Substitutions in a minibinder against an archaeal 4VR domain protein

The target is a 4-vinyl reductase (4VR) domain-containing protein from a Candidatus Bathyarchaeota archaeon, possibly just one domain of it.

Target sequence: MGAYSRRMASICESLLGAGKELLYRSGEALAEKEFAGSSSRDLKLALEKISEAYSSLSLGELRMDGAGSTFIIVAIHDCATCADAKRDGRTYCWFDAGYIAGALKTMLQKDFIAVETKCRGTGHDRCEFMITVRPTRRGARAPSTFRPMDKMPM

The site is a group of β-strands and adjoining loops, where hydrophobic side chains lie beside charged ones. It is engaged by an 88-residue minibinder.

Starting binder: MKYTEKQLKRAIVRFFKKYWDAEKVNIKSFVIKDKDEKRIIFEVEVERADGEIDTFFVIFDDNDDAKMFDGNGNPMRLRLEPEDYEEQ

Predicted starting complex, target first:
């Protein structure tokens, strides 16, 4: 299963040029459907429901490993998506990132996003995600001619 | 880690003032320790002169290697040189 999912992601990226975003959006959409009508006021309870979904399908064991004031760290142990990924310095669990974010968004009604920070591809024994809430942009902002990405050496 | 938390914060502030035209840089730090490593994660809020506020997350590992994400989860390049950590 992990090899299939990783190979499908690579093929999609090659054919579509945006396979990572497609996988993330697909996971997000699936979670929104699966958790439709589910509500939680507690982040811990929401994570337990996601963990149960992972365990029930043998996709891994999801746990919370840390937190700051505006982020949490979540890990999936024995993650099926990257089970046999070679160590090439890359992360592969884009679908899982989208699924977790979509589930939390649906249950907690906040615009959660997830970024994978550890993977078997990066040489770790688990998948790890940093999960944040997308900031709400306020005020009128004129387009800036100065943008950090345009000024940074690449 | 070769650098202290204070030195890491200094480097982050310099980066945003130099490349992001930051007027104010507010930083909160959190130590996350697991079986692999100790990491310091910075929640960074940057305000420009026009009042625009942007959010970033900067992660330093035990080797002082940094990763950065913007508030939308997009990875960003963060290149720091030894002089960026030094008091001037």
């Amino acid at each position: 299963m992990g090899a299939y999912s990783r190979r499908m992601a690579s093929i999609c990226e090659s054919l579509l040029g945006a396979g990572k975003e497609l996988l993330y959006r697909s996971g997000e959409a699936l979670a929104e459907k699966e958790f439709a009508g589910s509500s939680s006021r507690d982040l811990k309870l929401a994570l337990e429901k996601i963990s149960e979904a992972y365990s029930s399908l043998s996709l891994g064991e999801l746990r919370m490993d840390g937190a700051g004031s505006t982020f949490i760290i979540v890990a999936i142990h024995d993650c099926a998506t990257c089970a046999d990924a070679k160590r090439d310095g890359r992360t592969y669990c884009w679908f899982d990132a989208g699924y977790i974010a979509g589930a939390l968004k649906t249950m907690l009604q906040k615009d959660f996003i997830a970024v994978e920070t550890k993977c078997r591809g990066t040489g770790h024994d688990r998948c790890e995600f940093m999960i944040t809430v997308r900031p709400t942009r306020r005020g009128a902002r004129a387009p800036s001619t100065f943008r950090p990405m345009d000024k940074m050496p690449m | 880690m070769k650098y202290t938390e204070k030195q890491l914060k200094r480097a982050i502030v310099r980066f945003f003032k130099k490349y992001w035209d930051a007027e104010k840089v507010n930083i909160k730090s959190f130590v996350i320790k697991d079986k692999d490593e100790k990491r310091i994660i910075f929640e960074v809020e940057v305000e420009r002169a026009d009042g625009e506020i942007d959010t970033f997350f900067v992660i330093f590992d035990d080797n002082d290697d940094a990763k950065m994400f913007d508030g939308n989860g997009n990875p960003m390049r963060l290149r720091l040189e030894p002089e960026d950590y030094e008091e001037q």

All structures and binding outcomes described here are computed predictions, and none has been measured experimentally.

Initially, binder Phe30, Ile32, Ile41 and Phe57 gather around target Phe71, while Phe57 and Ile59 cover target Met130. Binder Asp34, Lys35, Asp36, Glu37 and Arg39 form salt bridges with a target patch of Lys118, Asp125, Arg126 and Glu128. Each variant is made from, and compared with, the best design so far, called the reference.

1. F69R, N72W and R77V replace binder residues that respectively touch target Val115, hydrogen-bond to Arg134 and bond to the backbone of Met154. The modelled interaction gets much weaker. In a shifted pose, the new side chains meet target Thr117, Ile113 with Pro143, and Met152, and binder Asp34 and Asp36 lose target Lys118. The broken salt bridges may contribute, but no single substitution can be blamed.

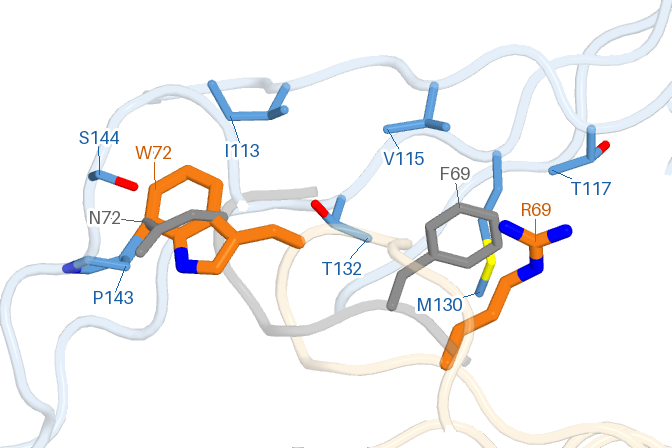
N72W and F69R near target Ile113, Val115, Thr117 and Pro143, with old side chains gray, new ones orange and target residues blue. In every panel, a dashed line is a polar contact in that particular model; the discussion ignores those that don't recur across predictions.

2. V31R alters a first-strand binder residue with no lasting target contact. Predicted binding is greatly reduced. The arginine finds no partner either, and binder Asn72 stops resting against target Arg134. These contacts do not explain so large an effect.

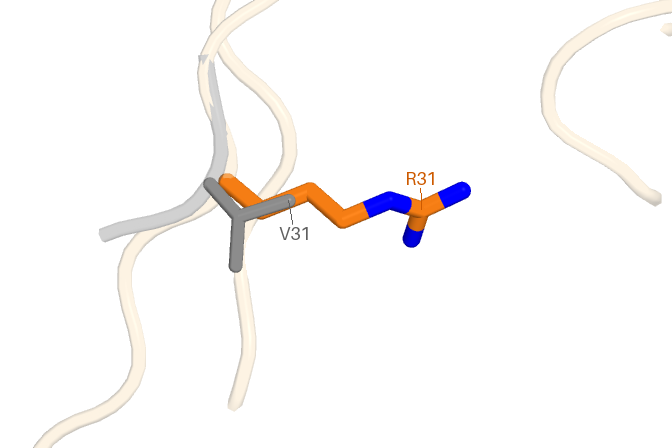
V31R, with no target residue near enough to draw.

3. K35R, N72E and G73I change binder loops, where Lys35 pairs with target Asp125, Asn72 bonds to target Arg134, and Gly73 grazes target Ile113 and Val115. The calculation strongly disfavors the combination. Arg35 keeps the salt bridge but nears the like-charged target Arg126, Glu72 makes only glancing contact, and Ile73 meets target Glu21, Tyr24, Trp94 and Ile113. The binder shifts, perhaps to accommodate the isoleucine.

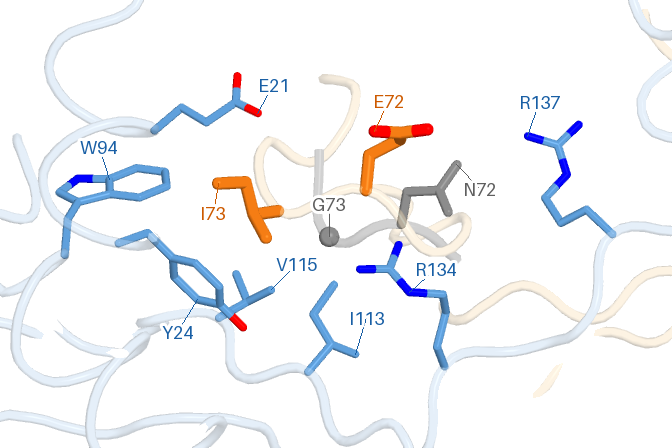
G73I and N72E with target Glu21, Tyr24, Trp94, Ile113 and Arg134.

4. G73I alone replaces the binder glycine beside target Ile113 and Val115. It is predicted to diminish binding sharply. The pose moves, the isoleucine lies against target Glu21 and Tyr24, and binder Asn72 releases target Arg134. A β-branched side chain may fit this loop poorly.

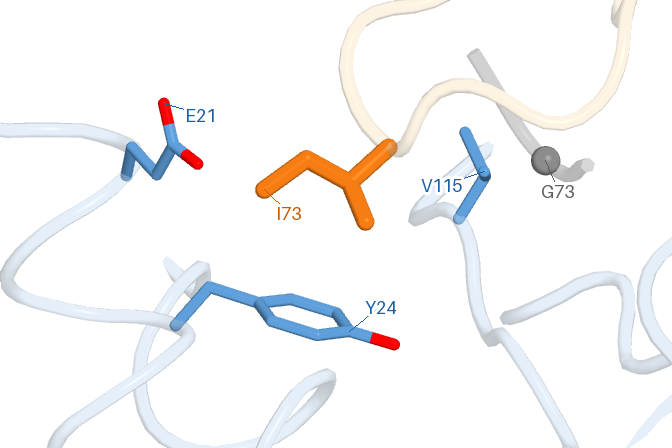
G73I with target Glu21, Tyr24 and Val115, the old binder superimposed on the new pose.

5. R39K exchanges a binder arginine that pairs with target Glu128, close to target Lys118. The substitution is computed to be highly unfavorable, and no reliable pose emerges. Since the charge is conserved, the reach or hydrogen-bonding geometry of the guanidinium group probably matters.

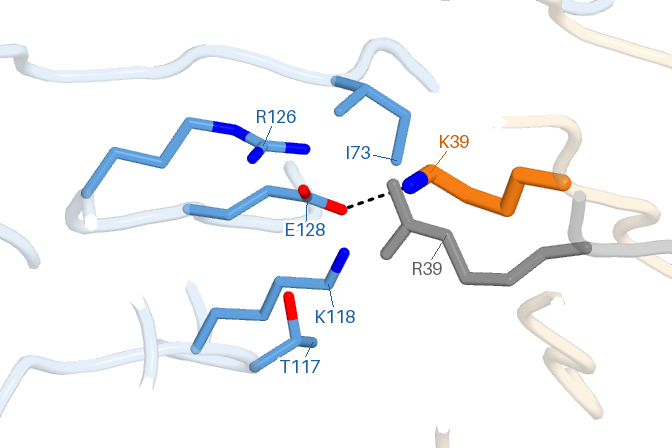
R39K with target Lys118, Arg126 and Glu128.

6. F30W, E43Y and E52N come together. Binder Phe30 touches target Gly68, Ser69 and Phe71, Glu43 hydrogen-bonds to target Ser69 and Thr70, and Glu52 pairs with target Arg141. Predicted binding falls steeply. Trp30 adds contact with Thr70, but Tyr43 and Asn52 merely lean on Thr70 and Arg141. The lost polar bonds are a plausible cause, though the effects cannot be separated.

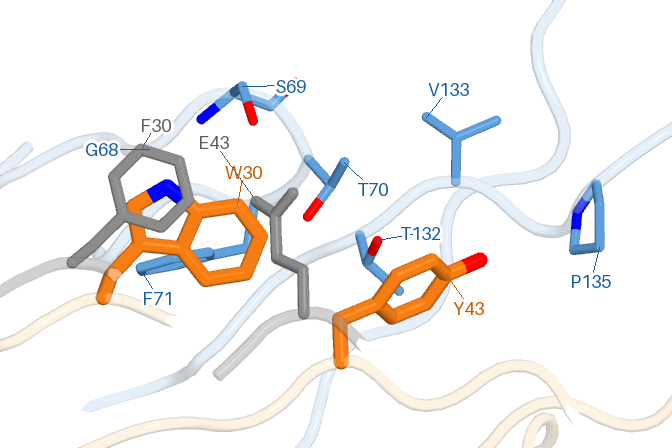
F30W and E43Y with target Gly68, Ser69, Thr70 and Phe71.

7. K35W puts an indole in place of the binder lysine paired with target Asp125. The modelled interaction becomes far weaker, and the binder cannot be placed with confidence. Tryptophan cannot form that salt bridge, which may explain part of the loss.

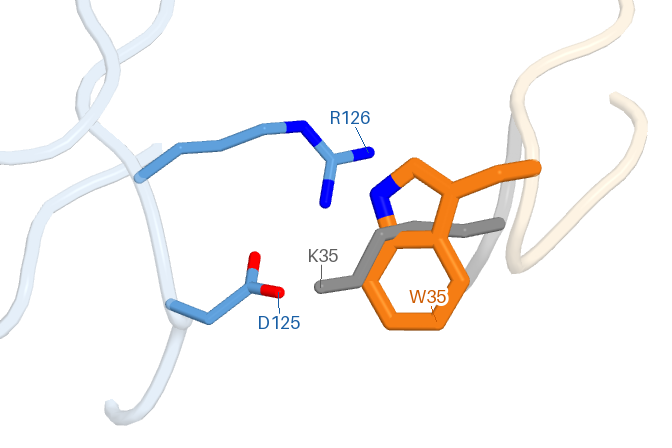
K35W beside target Asp125 and Arg126.

8. F15L, K28Y and R39M alter binder residues that respectively touch target Met152, brush Ser69 and pair with Glu128. This variant is heavily disfavored by the calculation and has no dependable pose. Removing Arg39 is a reasonable suspect, given variant 5, but the other substitutions may contribute.

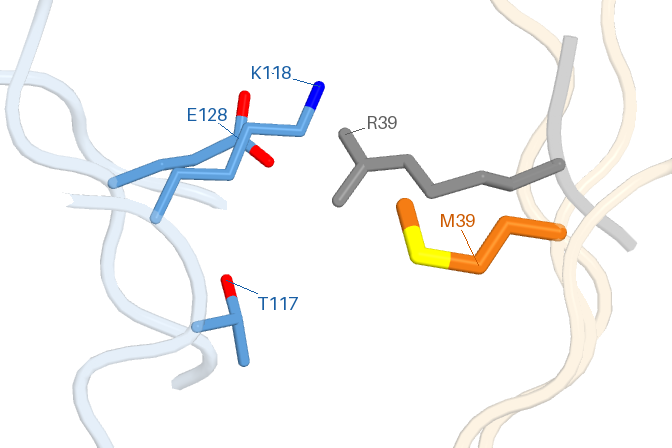
R39M with target Thr117, Lys118 and Glu128.

9. K28S shortens a binder side chain that only skims target Ser69. Predicted binding is much reduced. The serine makes no stable contact, binder Glu43 loses its packing against Ser69, and binder Glu52 loses its salt bridge to target Arg141. The effect appears to be indirect.

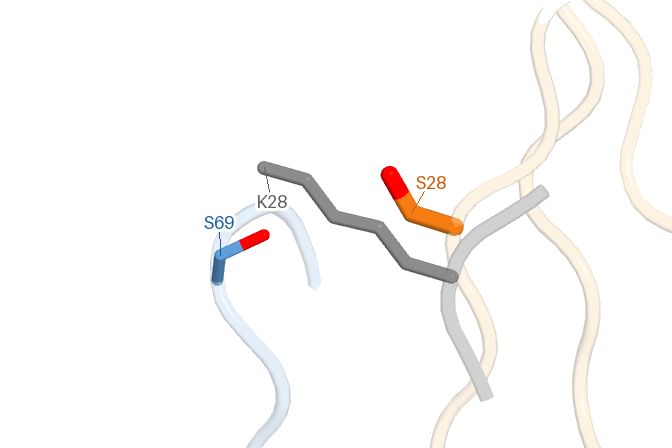
K28S beside target Ser69.

10. S29A removes a hydroxyl from a first-strand binder residue with no lasting target contact. The modelled interaction gets stronger, and this variant becomes the reference. Alanine also stays clear of the target, but the pose shifts so that binder Ile32, Ile41 and Phe69 reach target Gly66, Ile73 and Met130, respectively. This added packing may outweigh the loss of binder Glu52's salt bridge to target Arg141.

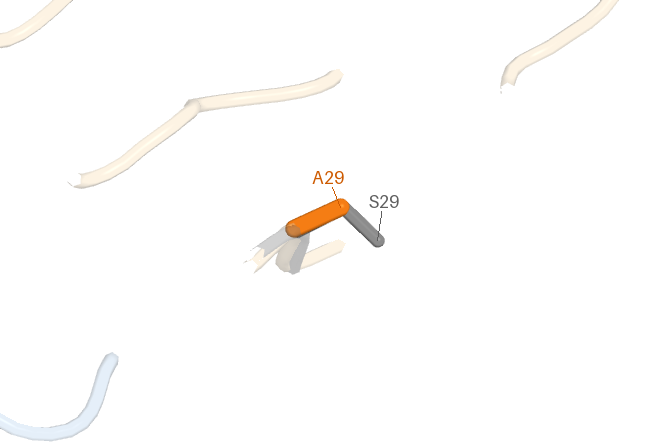
S29A, with no target residue within drawing range.

11. G71A adds a methyl group to a binder loop residue lightly touching target Ile113, Arg134 and Pro135. The change is computed to be very unfavorable. The alanine rests on Pro135, and binder Phe15 and Trp20 gain target Met149, so contacts do not account for the result. The loop may need a conformation that glycine adopts more easily.

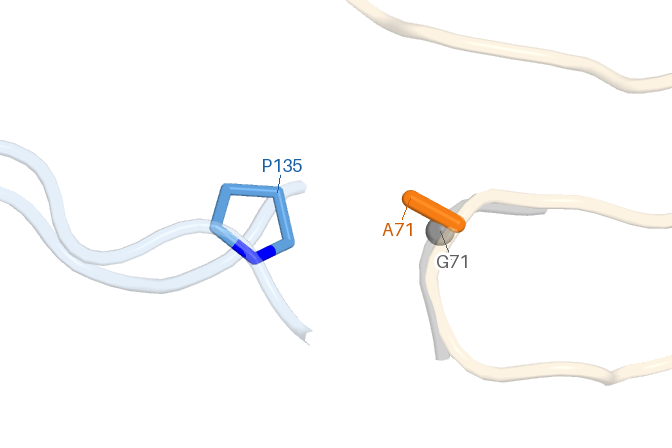
G71A beside target Pro135.

12. D34S, D36G and N72Y replace two binder aspartates paired with target Lys118 and Arg126, and the asparagine bonded to target Arg134. Predicted binding is reduced. As the pose shifts, Ser34 hydrogen-bonds to target Asp65, Gly36 has no stable partner, and Tyr72 lies against target Arg134, Pro135 and Arg141. Binder Glu37 picks up Arg126, but Lys35 loses target Asp125. The new contacts seem not to repay the thinned charge network.

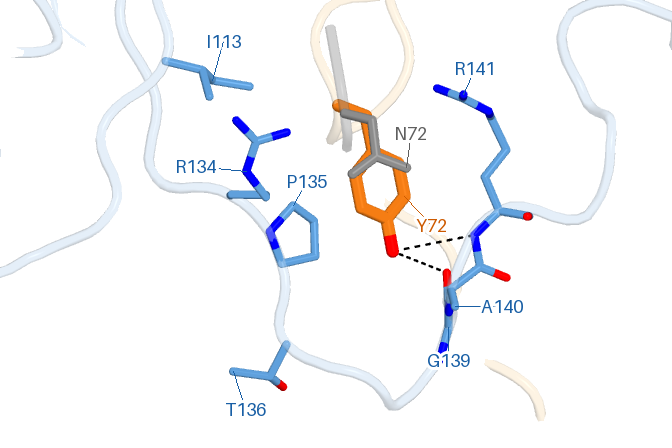
N72Y with target Arg134, Pro135 and Arg141.

13. F30Y adds a hydroxyl to the binder ring lying on target Gly68, Ser69 and Phe71. The calculation strongly disfavors it. Tyrosine keeps those contacts and hydrogen-bonds to Ser69, but the binder moves, and its Ile41 and Ile59 leave target Ile73 and Met130. The new bond apparently comes at the expense of hydrophobic packing.

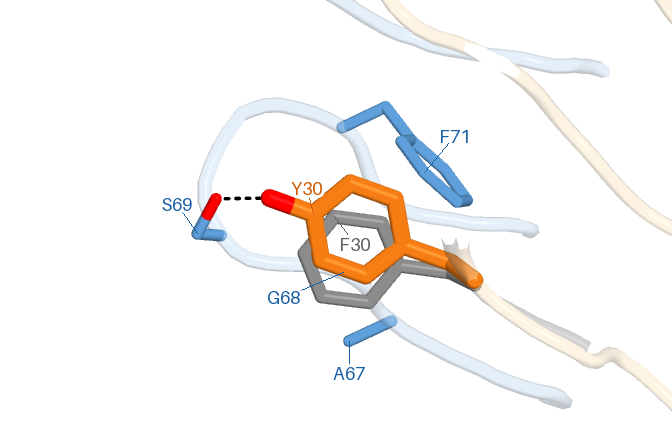
F30Y with target Gly68, Ser69 and Phe71.

14. K67S truncates a fourth-strand binder lysine in marginal contact with target Thr117. It is predicted to diminish binding severely, leaving no trustworthy pose. So faint an original contact does not explain the loss.

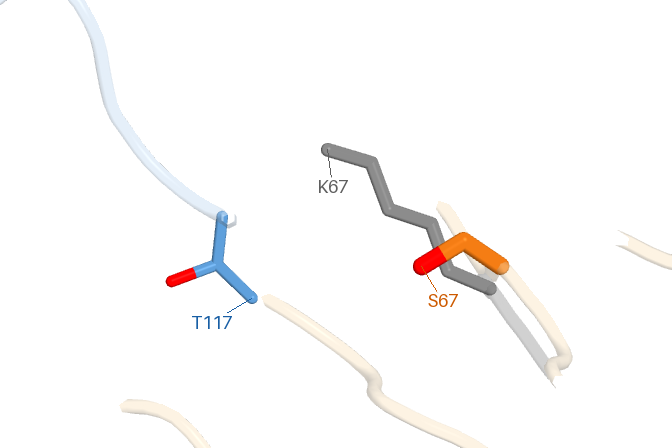
K67S beside target Thr117.

15. I53Y, T55N and G73L change binder residues that only graze the target: Ile53 at Arg137 and Gly139, Thr55 at Pro135, and Gly73 at Ile113 and Val115. Predicted binding is improved, and all three join S29A in the reference. Tyr53 makes a main-chain hydrogen bond with target Gly139 and rests on Arg141, while Asn55 bonds to the backbone of target Ala140 and touches Ala142. Leu73 covers target Ile113, Ala114, Val115, Met130 and Thr132. Branching farther from the backbone, leucine may suit this largely nonpolar patch better than the isoleucine of variant 4, although its own contribution is not isolated.

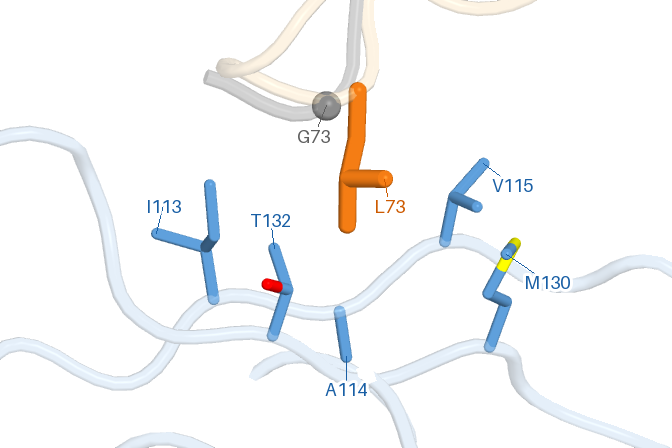
G73L with target Ile113, Ala114, Val115, Met130 and Thr132.

16. F30Y, V31R and N72E are combined. Binder Phe30 lies on target Gly68, Ser69 and Phe71, Val31 has no partner, and Asn72 now only brushes target Ile113, Arg134 and Pro135. Predicted binding is essentially unchanged, and the reference stands. Tyr30 bonds to the Ser69 backbone and reaches target Pro148, Arg31 remains free, and Glu72 forms a salt bridge with Arg134. Binder Ile32 loses target Gly66 and Phe71, so gains and losses may cancel. Comparison with variants 2 and 13 suggests that the cost of V31R and F30Y depends on the surrounding sequence.

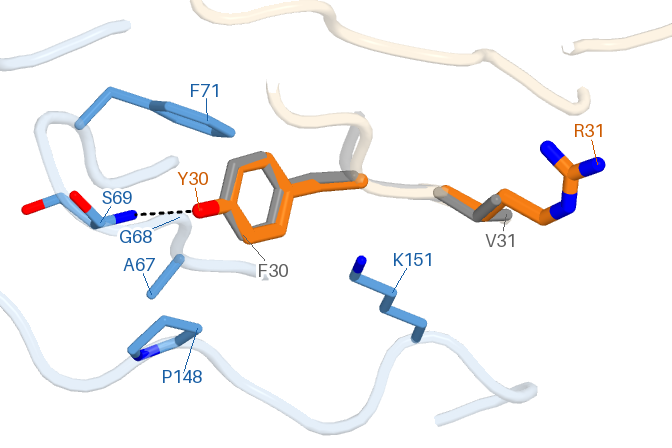
F30Y and V31R with target Gly68, Ser69, Phe71 and Pro148.

17. K6R conserves the charge of a residue in the binder's first helix that has no lasting target contact. The modelled interaction stays about the same, and the substitution is not kept. Although binder Asn55 gains a bond to the backbone of target Ala142, the arginine itself stays out of contact, which probably explains the tolerance.

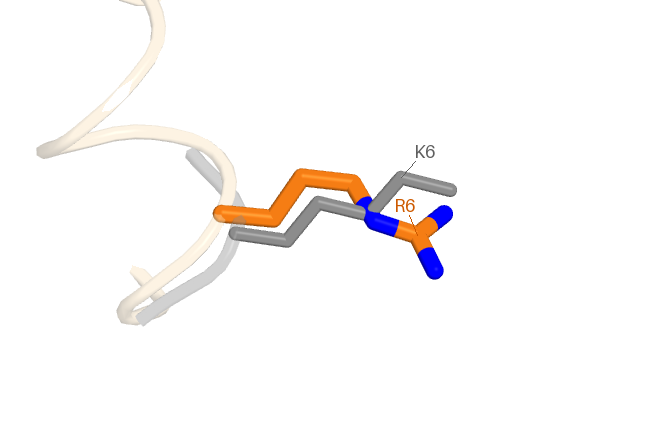
K6R, with no target residue close enough to show.

The best design overall is variant 15, which carries S29A, I53Y, T55N and G73L. It has a confidently modelled interface and is predicted to bind better than the starting binder.

Final binder: MKYTEKQLKRAIVRFFKKYWDAEKVNIKAFVIKDKDEKRIIFEVEVERADGEYDNFFVIFDDNDDAKMFDGNLNPMRLRLEPEDYEEQ

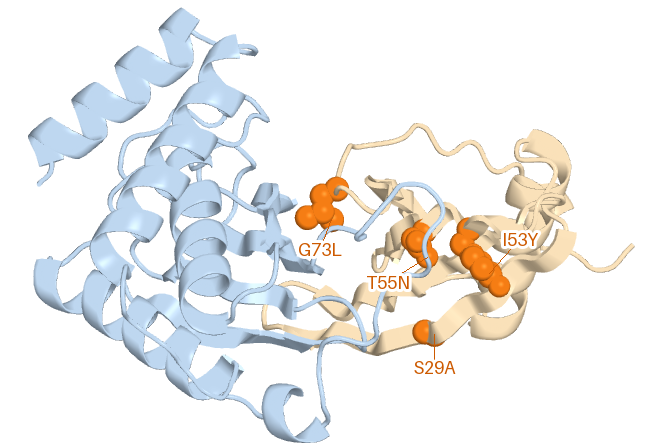
The final complex, with the target pale blue, the binder pale orange and side chains that differ from the start as orange spheres.

Against this target, the predictions favor a hydrophobic strand face, with binder Phe30, Ile32, Ile41 and Phe57 around target Phe71, Phe57 and Ile59 on target Met130, and Phe69 on target Val115. Beside it they favor complementary polar groups: acids at binder positions 34, 36 and 37 for the target's Lys118 and Arg126 pair, Lys35 for target Asp125, Arg39 for target Glu128, and Glu43 for target Ser69 and Thr70. Alanine is preferred to serine at binder position 29. Binder Tyr53, Asn55 and Leu73 are favored as a set, engaging the target loop from Gly139 to Ala142 and the patch around target Val115.

The predictions disfavor thinning the salt-bridge network, or even exchanging binder Arg39 for lysine. They also count against alanine at binder position 71, isoleucine at 73, serine at 28 or 67, and F30Y or V31R as lone substitutions. Binder residues with little direct contact can thus matter greatly to predicted binding, and each new contact has to be weighed against those it displaces.